Recognition of an acyl carrier protein by an antibody Fv

An aspartate projected from a loop of the target, a Micromonospora acyl carrier protein, offering a charged carboxylate to an antibody Fv. Nearby lay a glutamate-rich helix and a loop bearing proline and arginine.

Target sequence: MTTTAVLVEVLAGKLEMPSSEISESATFEELAADSLTLLEMSLALEKRLKVRIDEGTLQPEHRITEAAEILESLPRLA

Starting design: VH: EVQLVESGGGLVQPGRSLRLSCAASGFTFSKYWMHWVRQVPGKGLEWVSGISLQSGTIGYVKSVKGRFTISRDNAKNSLYLQMNSLRAEDTALYYCVKMPFYPGLGGDTNSWGQGTLVTVSS VL: DIQMTQSPSTLSASVGDRVTITCRASQSIESRLAWYQQKPGKAPKFLIYKASRLHRGTPSRFSGSGDGTEFSLTISSLQPDDFATYYCLEWYTVVGTFGQGTKVEIK

Predicted starting complex, target first:
């Protein structure tokens, strides 16, 4: 799965909506993802992607495509 | 304008310690990974250490692990490198570096300081 | 630690030449590779990230390619400003590794 696909899957689960209804060009705030959702999503993504996602890495103004690029740039955990 | 100013270098004997500092300005320091990179004059670059935004993830090159400690103080916009048990092979110009692998959202870029020279000589 | 083998060590070229520099990783690093340019007495300058994406301000004559273990930097038509030393950098885990560098000199 691509990083974008993983991100959409995790987000869809947290927002309780179908993945097909999530536009990759949307920002997290346009999808009404609040700070708790971003934190919970970040914790799930750490496990799925095996990277450390520090607080503040994913922000409400990030588009899903931008967030995927950020996640792809983070060092993998050993 | 992004500025990174390193300090704390000097001449020391093997086995001694130095603490390097880097003062950052012109960007939101707490939003970026910070790194130390060194270069022996006339030679290639060597990545030394990196530290995440909130210090949750830290890496060291094998040759310095256990001897060097990277840290940051986000309230002071400062990056540090504590260098213990210094060896002759640690002699280099040490650069403070704002994260190079992160996409430059909004035009932010990789930035390097001018470096601080550490000479370890018996 | 991952080892990076960069070649050639030195490359002589003329203005207008196509120049290609290669880096090989000791294991797959996906596309987690950057390219830097350094001139004598100056700090390195960031050129390319994620193997093939131009950093903002990098001239379009620069291009990067590769994924996995084999990577290249190409300058399509060498300019006077491009005579410098070039480094690849991988940062696949929390530890980074530079290649040894390639000095591009006037022929």
């Amino acid at each position: 799965m691509t990083t974008t696909a993983v991100l959409v899957e995790v987000l869809a689960g947290k927002l309780e909506m179908p993945s097909s209804e999530i536009s990759e060009s949307a920002t997290f705030e346009e999808l009404a993802a609040d700070s708790l959702t971003l934190l919970e999503m970040s914790l799930a993504l750490e496990k799925r992607l095996k990277v450390r996602i520090d607080e503040g890495t994913l922000q409400p103004e990030h588009r899903i495509t931008e967030a995927a690029e950020i996640l792809e740039s983070l060092p993998r955990l050993a | 304008e992004v500025q990174l100013v390193e300090s704390g270098g000097g001449l020391v004997q093997p086995g001694r310690s130095l603490r390097l500092s880097c003062a950052a300005s012109g960007f939101t320091f707490s939003k970026y990974w910070m790194h130390w990179v060194r270069q022996v004059p006339g030679k290639g670059l060597e990545w030394v250490s990196g530290i995440s935004l909130q210090s949750g993830t830290i890496g060291y090159v094998k040759s310095v692990k256990g001897r060097f400690t990277i840290s940051r103080d986000n309230a002071k916009n400062s990056l540090y490198l504590q260098m213990n048990s210094l060896r002759a092979e640690d002699t280099a110009l040490y650069y403070c570096v704002k994260m190079p692998f992160y996409p430059g959202l909004g035009g932010d870029t990789n930035s390097w300081g001018q470096g601080t020279l550490v000479t370890v000589s018996s | 630690d991952i080892q990076m083998t960069q070649s050639p060590s030195t490359l002589s070229a003329s203005v207008g030449d196509r120049v290609t520099i290669t880096c090989r990783a000791s294991q797959s690093i996906e596309s987690r590779l950057a390219w830097y340019q350094q001139k004598p007495g100056k700090a390195p300058k960031f050129l390319i990230y994620k193997a093939s994406r131009l950093h903002r301000g990098t001239p379009s004559r620069f291009s990067g390619s590769g994924d996995g273990t084999e990577f290249s930097l190409t300058i399509s038509s060498l300019q006077p400003d491009d005579f410098a030393t070039y480094y690849c950098l991988e940062w696949y885990t929390v530890v980074g590794t530079f290649g040894q560098g390639t000095k591009v000199e006037i022929k």

All structures and binding changes described here came from computational prediction, not from measurement. Numbering runs sequentially along each chain; binder residues are marked VH or VL, and the others belong to the target.

In the starting model, CDR-H2 met target Asp54, CDR-H3 lay along the helix around Glu69, and VL reached Glu72, Pro75 and Arg76. Each candidate was made from the best design so far, the working design, and compared with it.

1. With VH serine 55 to histidine, the binder was expected to bind about as tightly. The serine had only grazed target Asp54, and the histidine found no lasting partner, suggesting that this position contributed little. The working design stood.

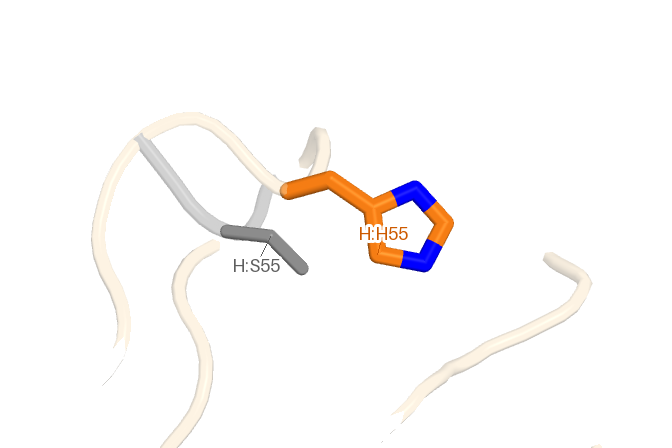
VH serine 55 to histidine, with the old side chain gray and the new one orange; target residues, blue in the close-ups, are too distant to appear here. Only one of the repeated predictions is pictured each time, with dashes for its possible hydrogen bonds; a bond that most other predictions lack is treated as absent in the text.

2. VH phenylalanine 101 to asparagine and VL arginine 53 to asparagine together left predicted affinity essentially unchanged. VH Asn101 kept the hydrogen bond to target Ser73, which came from the backbone and needed no ring. VL Asn53 lost the salt bridge to Glu69, perhaps offset by shifts elsewhere, including a new backbone bond from VH Gly56 to Asp54. Neither substitution was kept.

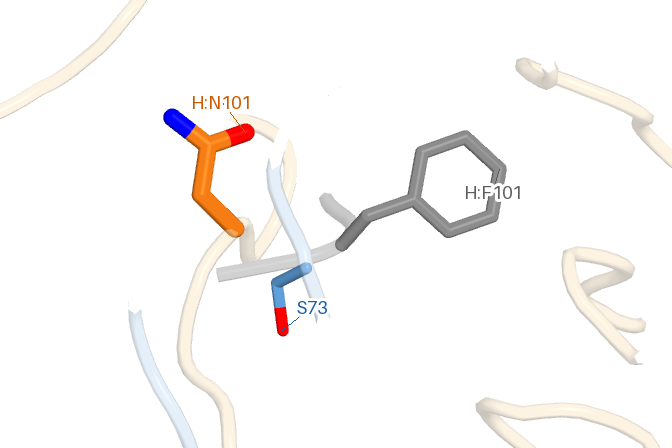
VH phenylalanine 101 to asparagine, with target Ser73.

3. In silico, VL arginine 32 to tryptophan with VL tyrosine 92 to tryptophan lowered affinity sharply. Both original residues had rested against target Arg76, and VL Arg32 had also bonded to the backbone of Glu72 and Leu74. The variant could not be placed reliably and was dropped; the bulky indoles may have crowded this corner.

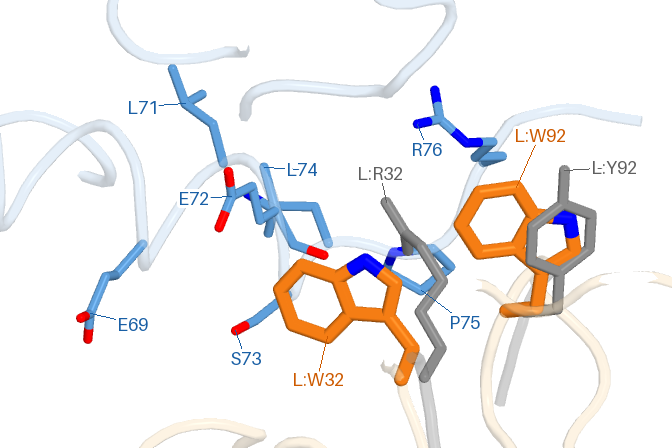
Tryptophans at VL 32 and 92, with target residues including Glu72, Leu74 and Arg76.

4. The predicted effect of VH tyrosine 102 to phenylalanine with VL threonine 93 to aspartate was neutral. Phenylalanine lay against target Ile70 as tyrosine had, suggesting that the ring mattered more than the hydroxyl. VL Asp93, like the threonine, only brushed Pro75 and Arg76 and formed no salt bridge. Neither was adopted.

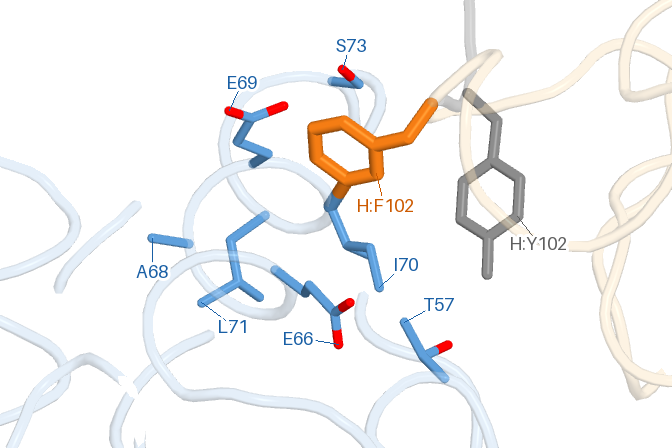
VH tyrosine 102 to phenylalanine, with target residues including Glu69, Ile70 and Ser73.

5. VL tyrosine 92 to serine probably made a much worse binder, and was rejected. The tyrosine had lain against target Arg76 while their backbones shared a hydrogen bond; with serine, no dependable complex emerged. Serine could in principle make that bond, so the fit of the tyrosine side chain appeared to be what counted.

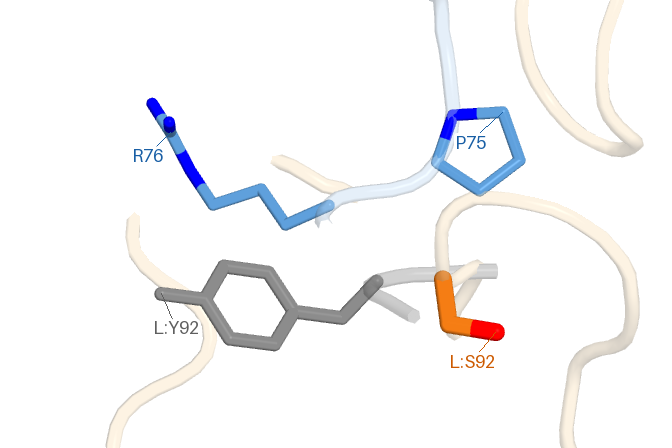
VL tyrosine 92 to serine, with target Pro75 and Arg76.

6. Compared with the working design, the binder carrying VH lysine 31 to serine and VL tryptophan 91 to glycine showed a large loss of predicted affinity. The lysine had rested on target Gln59 and the tryptophan on Pro75. Shrinking both plausibly removed supporting surface, but the binding geometry became too uncertain to say which mattered. Both were discarded.

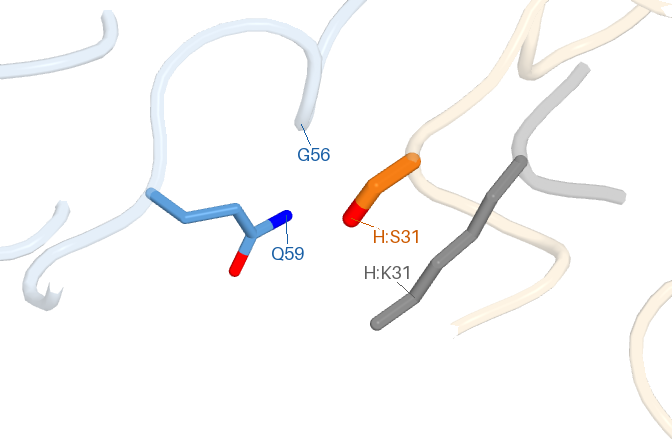
VH lysine 31 to serine, with target Gly56 and Gln59.

7. With VH threonine 57 to glutamine and VL arginine 32 to leucine, the binder was expected to bind more tightly. The longer glutamine stayed against target Arg52 and added a hydrogen bond to its backbone. Leucine gave up the bonds to the Glu72 and Leu74 backbone and made only light contact, but removed a positive charge beside Arg76. Either the new bond or the relief of repulsion could have helped, and both substitutions entered the working design.

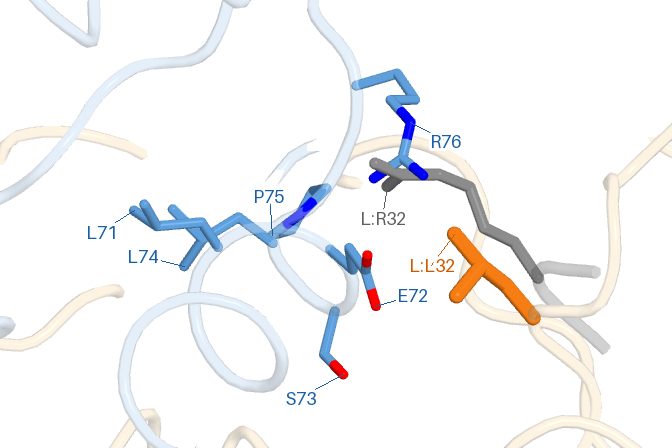
VL arginine 32 to leucine, with target residues including Glu72, Leu74 and Arg76.

8. Adding VH leucine 53 to asparagine and VL tyrosine 92 to tryptophan was predicted to weaken binding greatly. The leucine had touched target Asp54 and bonded to it through the backbone, while the tyrosine had supported Arg76. No trustworthy arrangement was found, and the pair was dropped. A further setback on replacing VL Tyr92 suggested a need for its particular shape, although VH Asn53 may have contributed.

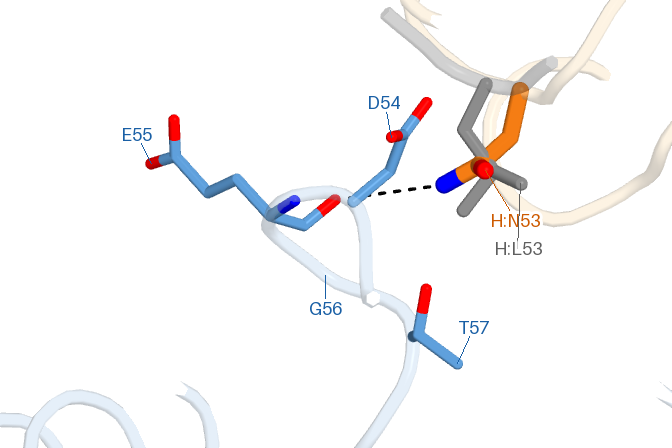
VH leucine 53 to asparagine, with target Asp54, Glu55, Gly56 and Thr57.

9. In silico, VH lysine 31 to leucine with VH glutamine 57 to threonine lowered affinity steeply. The lysine, still against target Gln59, had by then formed a salt bridge with Glu61, and the glutamine had bonded to the Arg52 backbone. The substitutions removed the groups responsible, but an unreliable model left the cause unresolved. The working design stood.

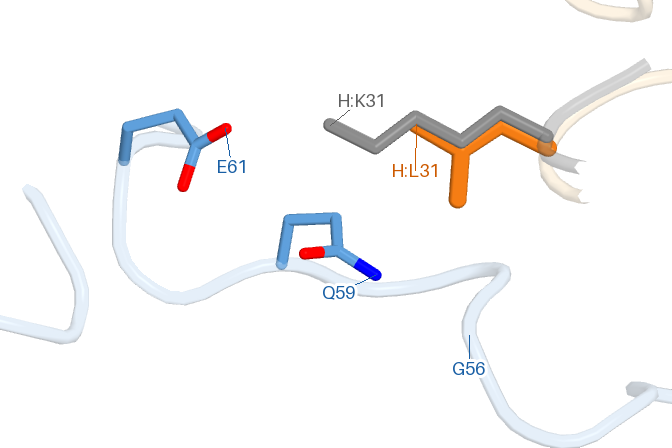
VH lysine 31 to leucine, with target Gly56, Gln59 and Glu61.

10. The computed effect of VH glycine 56 to serine was favorable. Serine preserved the backbone hydrogen bond to target Arg52 and added one to Asp54. A small hydroxyl suits a nearby carboxylate, and since this substitution came alone, the new bond was the likely source of the gain. It was carried forward.

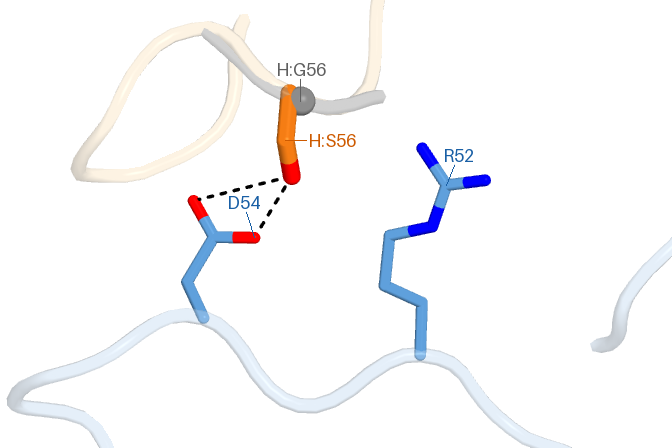
VH glycine 56 to serine, with target Arg52 and Asp54.

11. VL arginine 53 to phenylalanine with VL valine 94 to phenylalanine probably made a far poorer binder. VL Phe53 lost the salt bridge to target Glu69, while VL Phe94 kept contact with Pro75 and reached Leu77. Backbone bonds from VH Ser56 to Arg52 and VH Phe101 to Ser73 disappeared. Candidate 2 had tolerated losing the same salt bridge, so the added bulk may have displaced the Fv. Neither was kept.

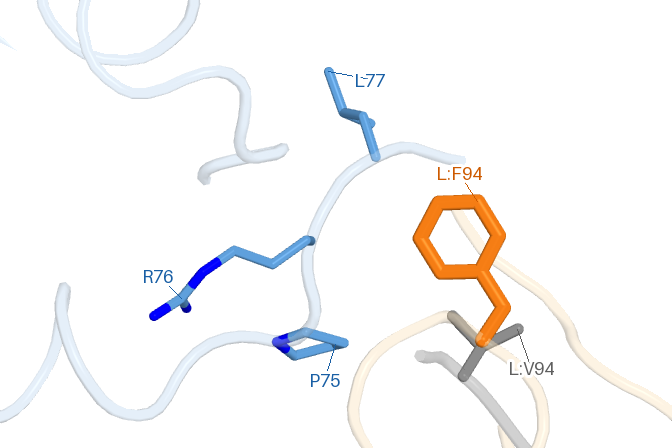
VL valine 94 to phenylalanine, with target Pro75, Arg76 and Leu77.

12. Relative to the working design, the binder carrying VH lysine 31 to leucine and VH glutamine 54 to threonine gained predicted affinity. Leucine stayed against target Gln59, without the Glu61 salt bridge. Threonine retained the backbone bond to target Asp54 and added another hydrogen bond, presumably through its hydroxyl; VH Gln57 now bonded to Asp54 too. Both substitutions were adopted. Since VH Leu31 was tolerated here, the loss in candidate 9 seemed to involve the removal of VH Gln57.

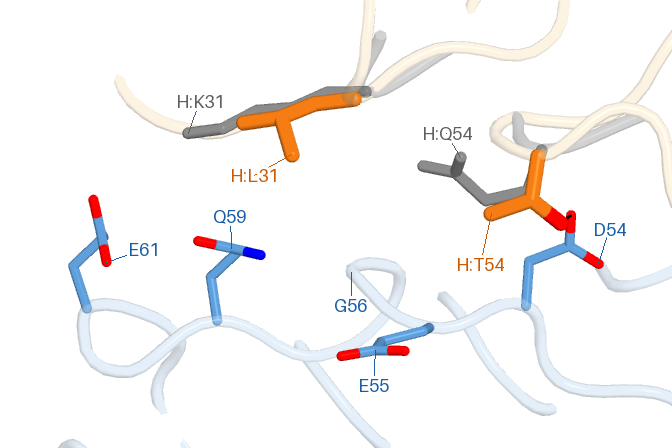
VH glutamine 54 to threonine and lysine 31 to leucine, with target residues including Asp54, Gln59 and Glu61.

13. With VH glutamine 57 to lysine and VL lysine 50 to asparagine, the binder was expected to bind far less tightly. The glutamine had lain against target Arg52 and bonded to Asp54, and VL Lys50 had paired with Glu72. No convincing complex formed, and both were rejected. A positive charge near Arg52, the loss of the salt bridge, or both could have been responsible.

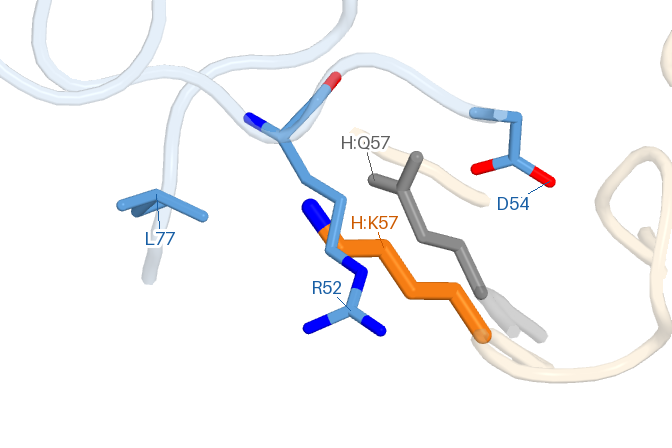
VH glutamine 57 to lysine, with target Arg52, Asp54 and Leu77.

14. Adding VH proline 103 to glutamate and VL glycine 96 to tyrosine was predicted to tighten binding. The proline had only skimmed target Glu69, whereas glutamate made a backbone hydrogen bond to it, plausibly through the amide hydrogen that proline lacks. The tyrosine brushed Pro75, where glycine had made no lasting contact. VL Trp91 exchanged its Pro75 contact for a bond to the Ser73 backbone, and VH Phe101 regained a bond to Ser73. Both were carried forward, their contributions unseparated.

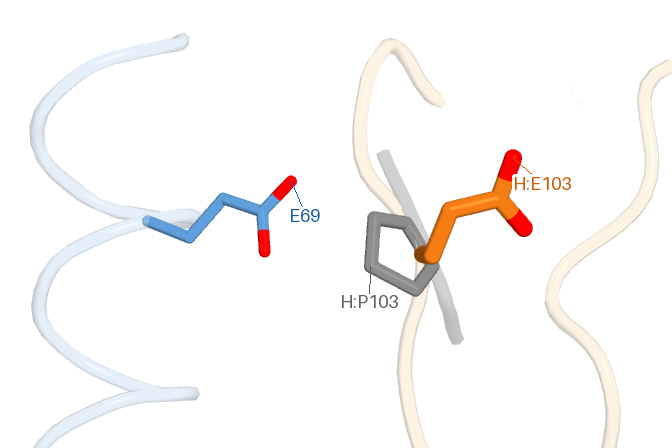
VH proline 103 to glutamate, with target Glu69.

15. In silico, VH threonine 54 to glutamine with VH serine 56 to glycine lowered affinity. Each reversal removed a hydrogen bond to target Asp54, and the glycine also lost the backbone bond to Arg52. This supported the value of short hydroxyl side chains around the aspartate, and the working design retained them.

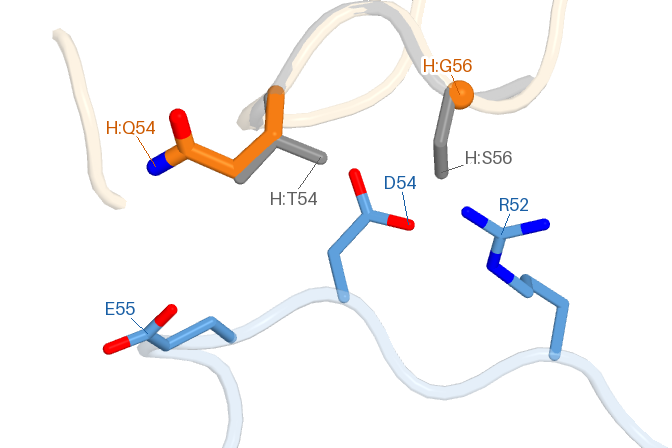
VH threonine 54 to glutamine and serine 56 to glycine, with target Arg52, Asp54 and Glu55.

16. The predicted effect of VH leucine 31 to threonine with VH serine 52 to aspartate was strongly detrimental. Threonine only grazed target Gln59, on which leucine had rested. The aspartate replaced a hydrogen bond to Asp54 with a neighboring negative charge, and VH Gln57 lost its bonds to Arg52 and Asp54. Repulsion was the likeliest cause, though it was not tested alone. Neither was kept.

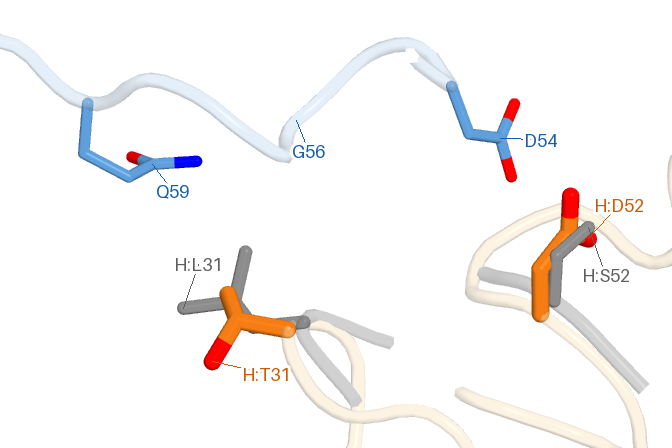
VH serine 52 to aspartate and leucine 31 to threonine, with target Asp54, Gly56 and Gln59.

17. VH serine 55 to valine was probably neutral for binding, and was not adopted. Both residues only brushed target Asp54, and the bond from VH Gln57 to Asp54 lapsed without evident cost. As with histidine earlier, the side chain here appeared to matter little.

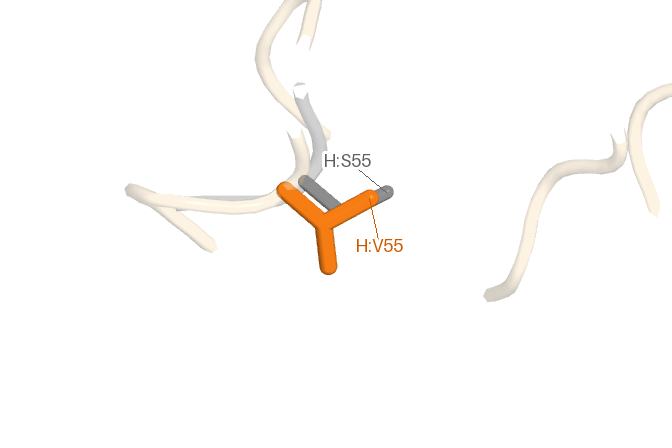
VH serine 55 to valine, with no target residue near enough to be drawn.

The best design overall was candidate 14, predicted to bind far better than the starting Fv, with a confidently modelled interface. It carried VH Leu31, Thr54, Ser56, Gln57 and Glu103, and VL Leu32 and Tyr96.

Final design: VH: EVQLVESGGGLVQPGRSLRLSCAASGFTFSLYWMHWVRQVPGKGLEWVSGISLTSSQIGYVKSVKGRFTISRDNAKNSLYLQMNSLRAEDTALYYCVKMPFYEGLGGDTNSWGQGTLVTVSS VL: DIQMTQSPSTLSASVGDRVTITCRASQSIESLLAWYQQKPGKAPKFLIYKASRLHRGTPSRFSGSGDGTEFSLTISSLQPDDFATYYCLEWYTVVYTFGQGTKVEIK

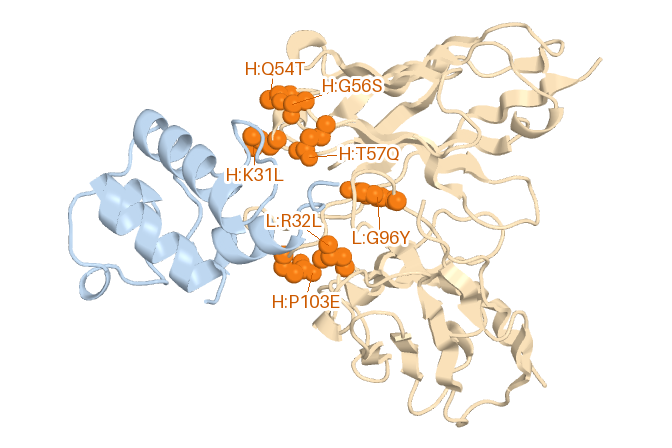
The final complex, with the target pale blue, the binder pale orange and the side chains that differ from the start as orange spheres.

The predictions favored surrounding target Asp54 with neutral hydrogen-bond donors: serine at VH 52 and 56, threonine at VH 54, and glutamine at VH 57, which also held the Arg52 backbone. At Arg76 they favored VL Tyr92, alongside the VL Glu30 salt bridge and an uncharged VL Leu32. Along the helix, the preferred design placed an aromatic VH 102 against Ile70, a backbone donor at VH 103 near Glu69, and VL Lys50 and Arg53 opposite the glutamates, although the arginine appeared replaceable. VH Trp33 covered Pro75, VL Trp91 bonded to Ser73, and VH Leu31 rested on Gln59.

The predictions argued most directly against shrinking VL Tyr92. From paired substitutions, they also cautioned against negative charge beside Asp54, positive charge beside Arg52, stripping VL Trp91 to glycine, and larger rings at VL 32, 53, 92 or 94.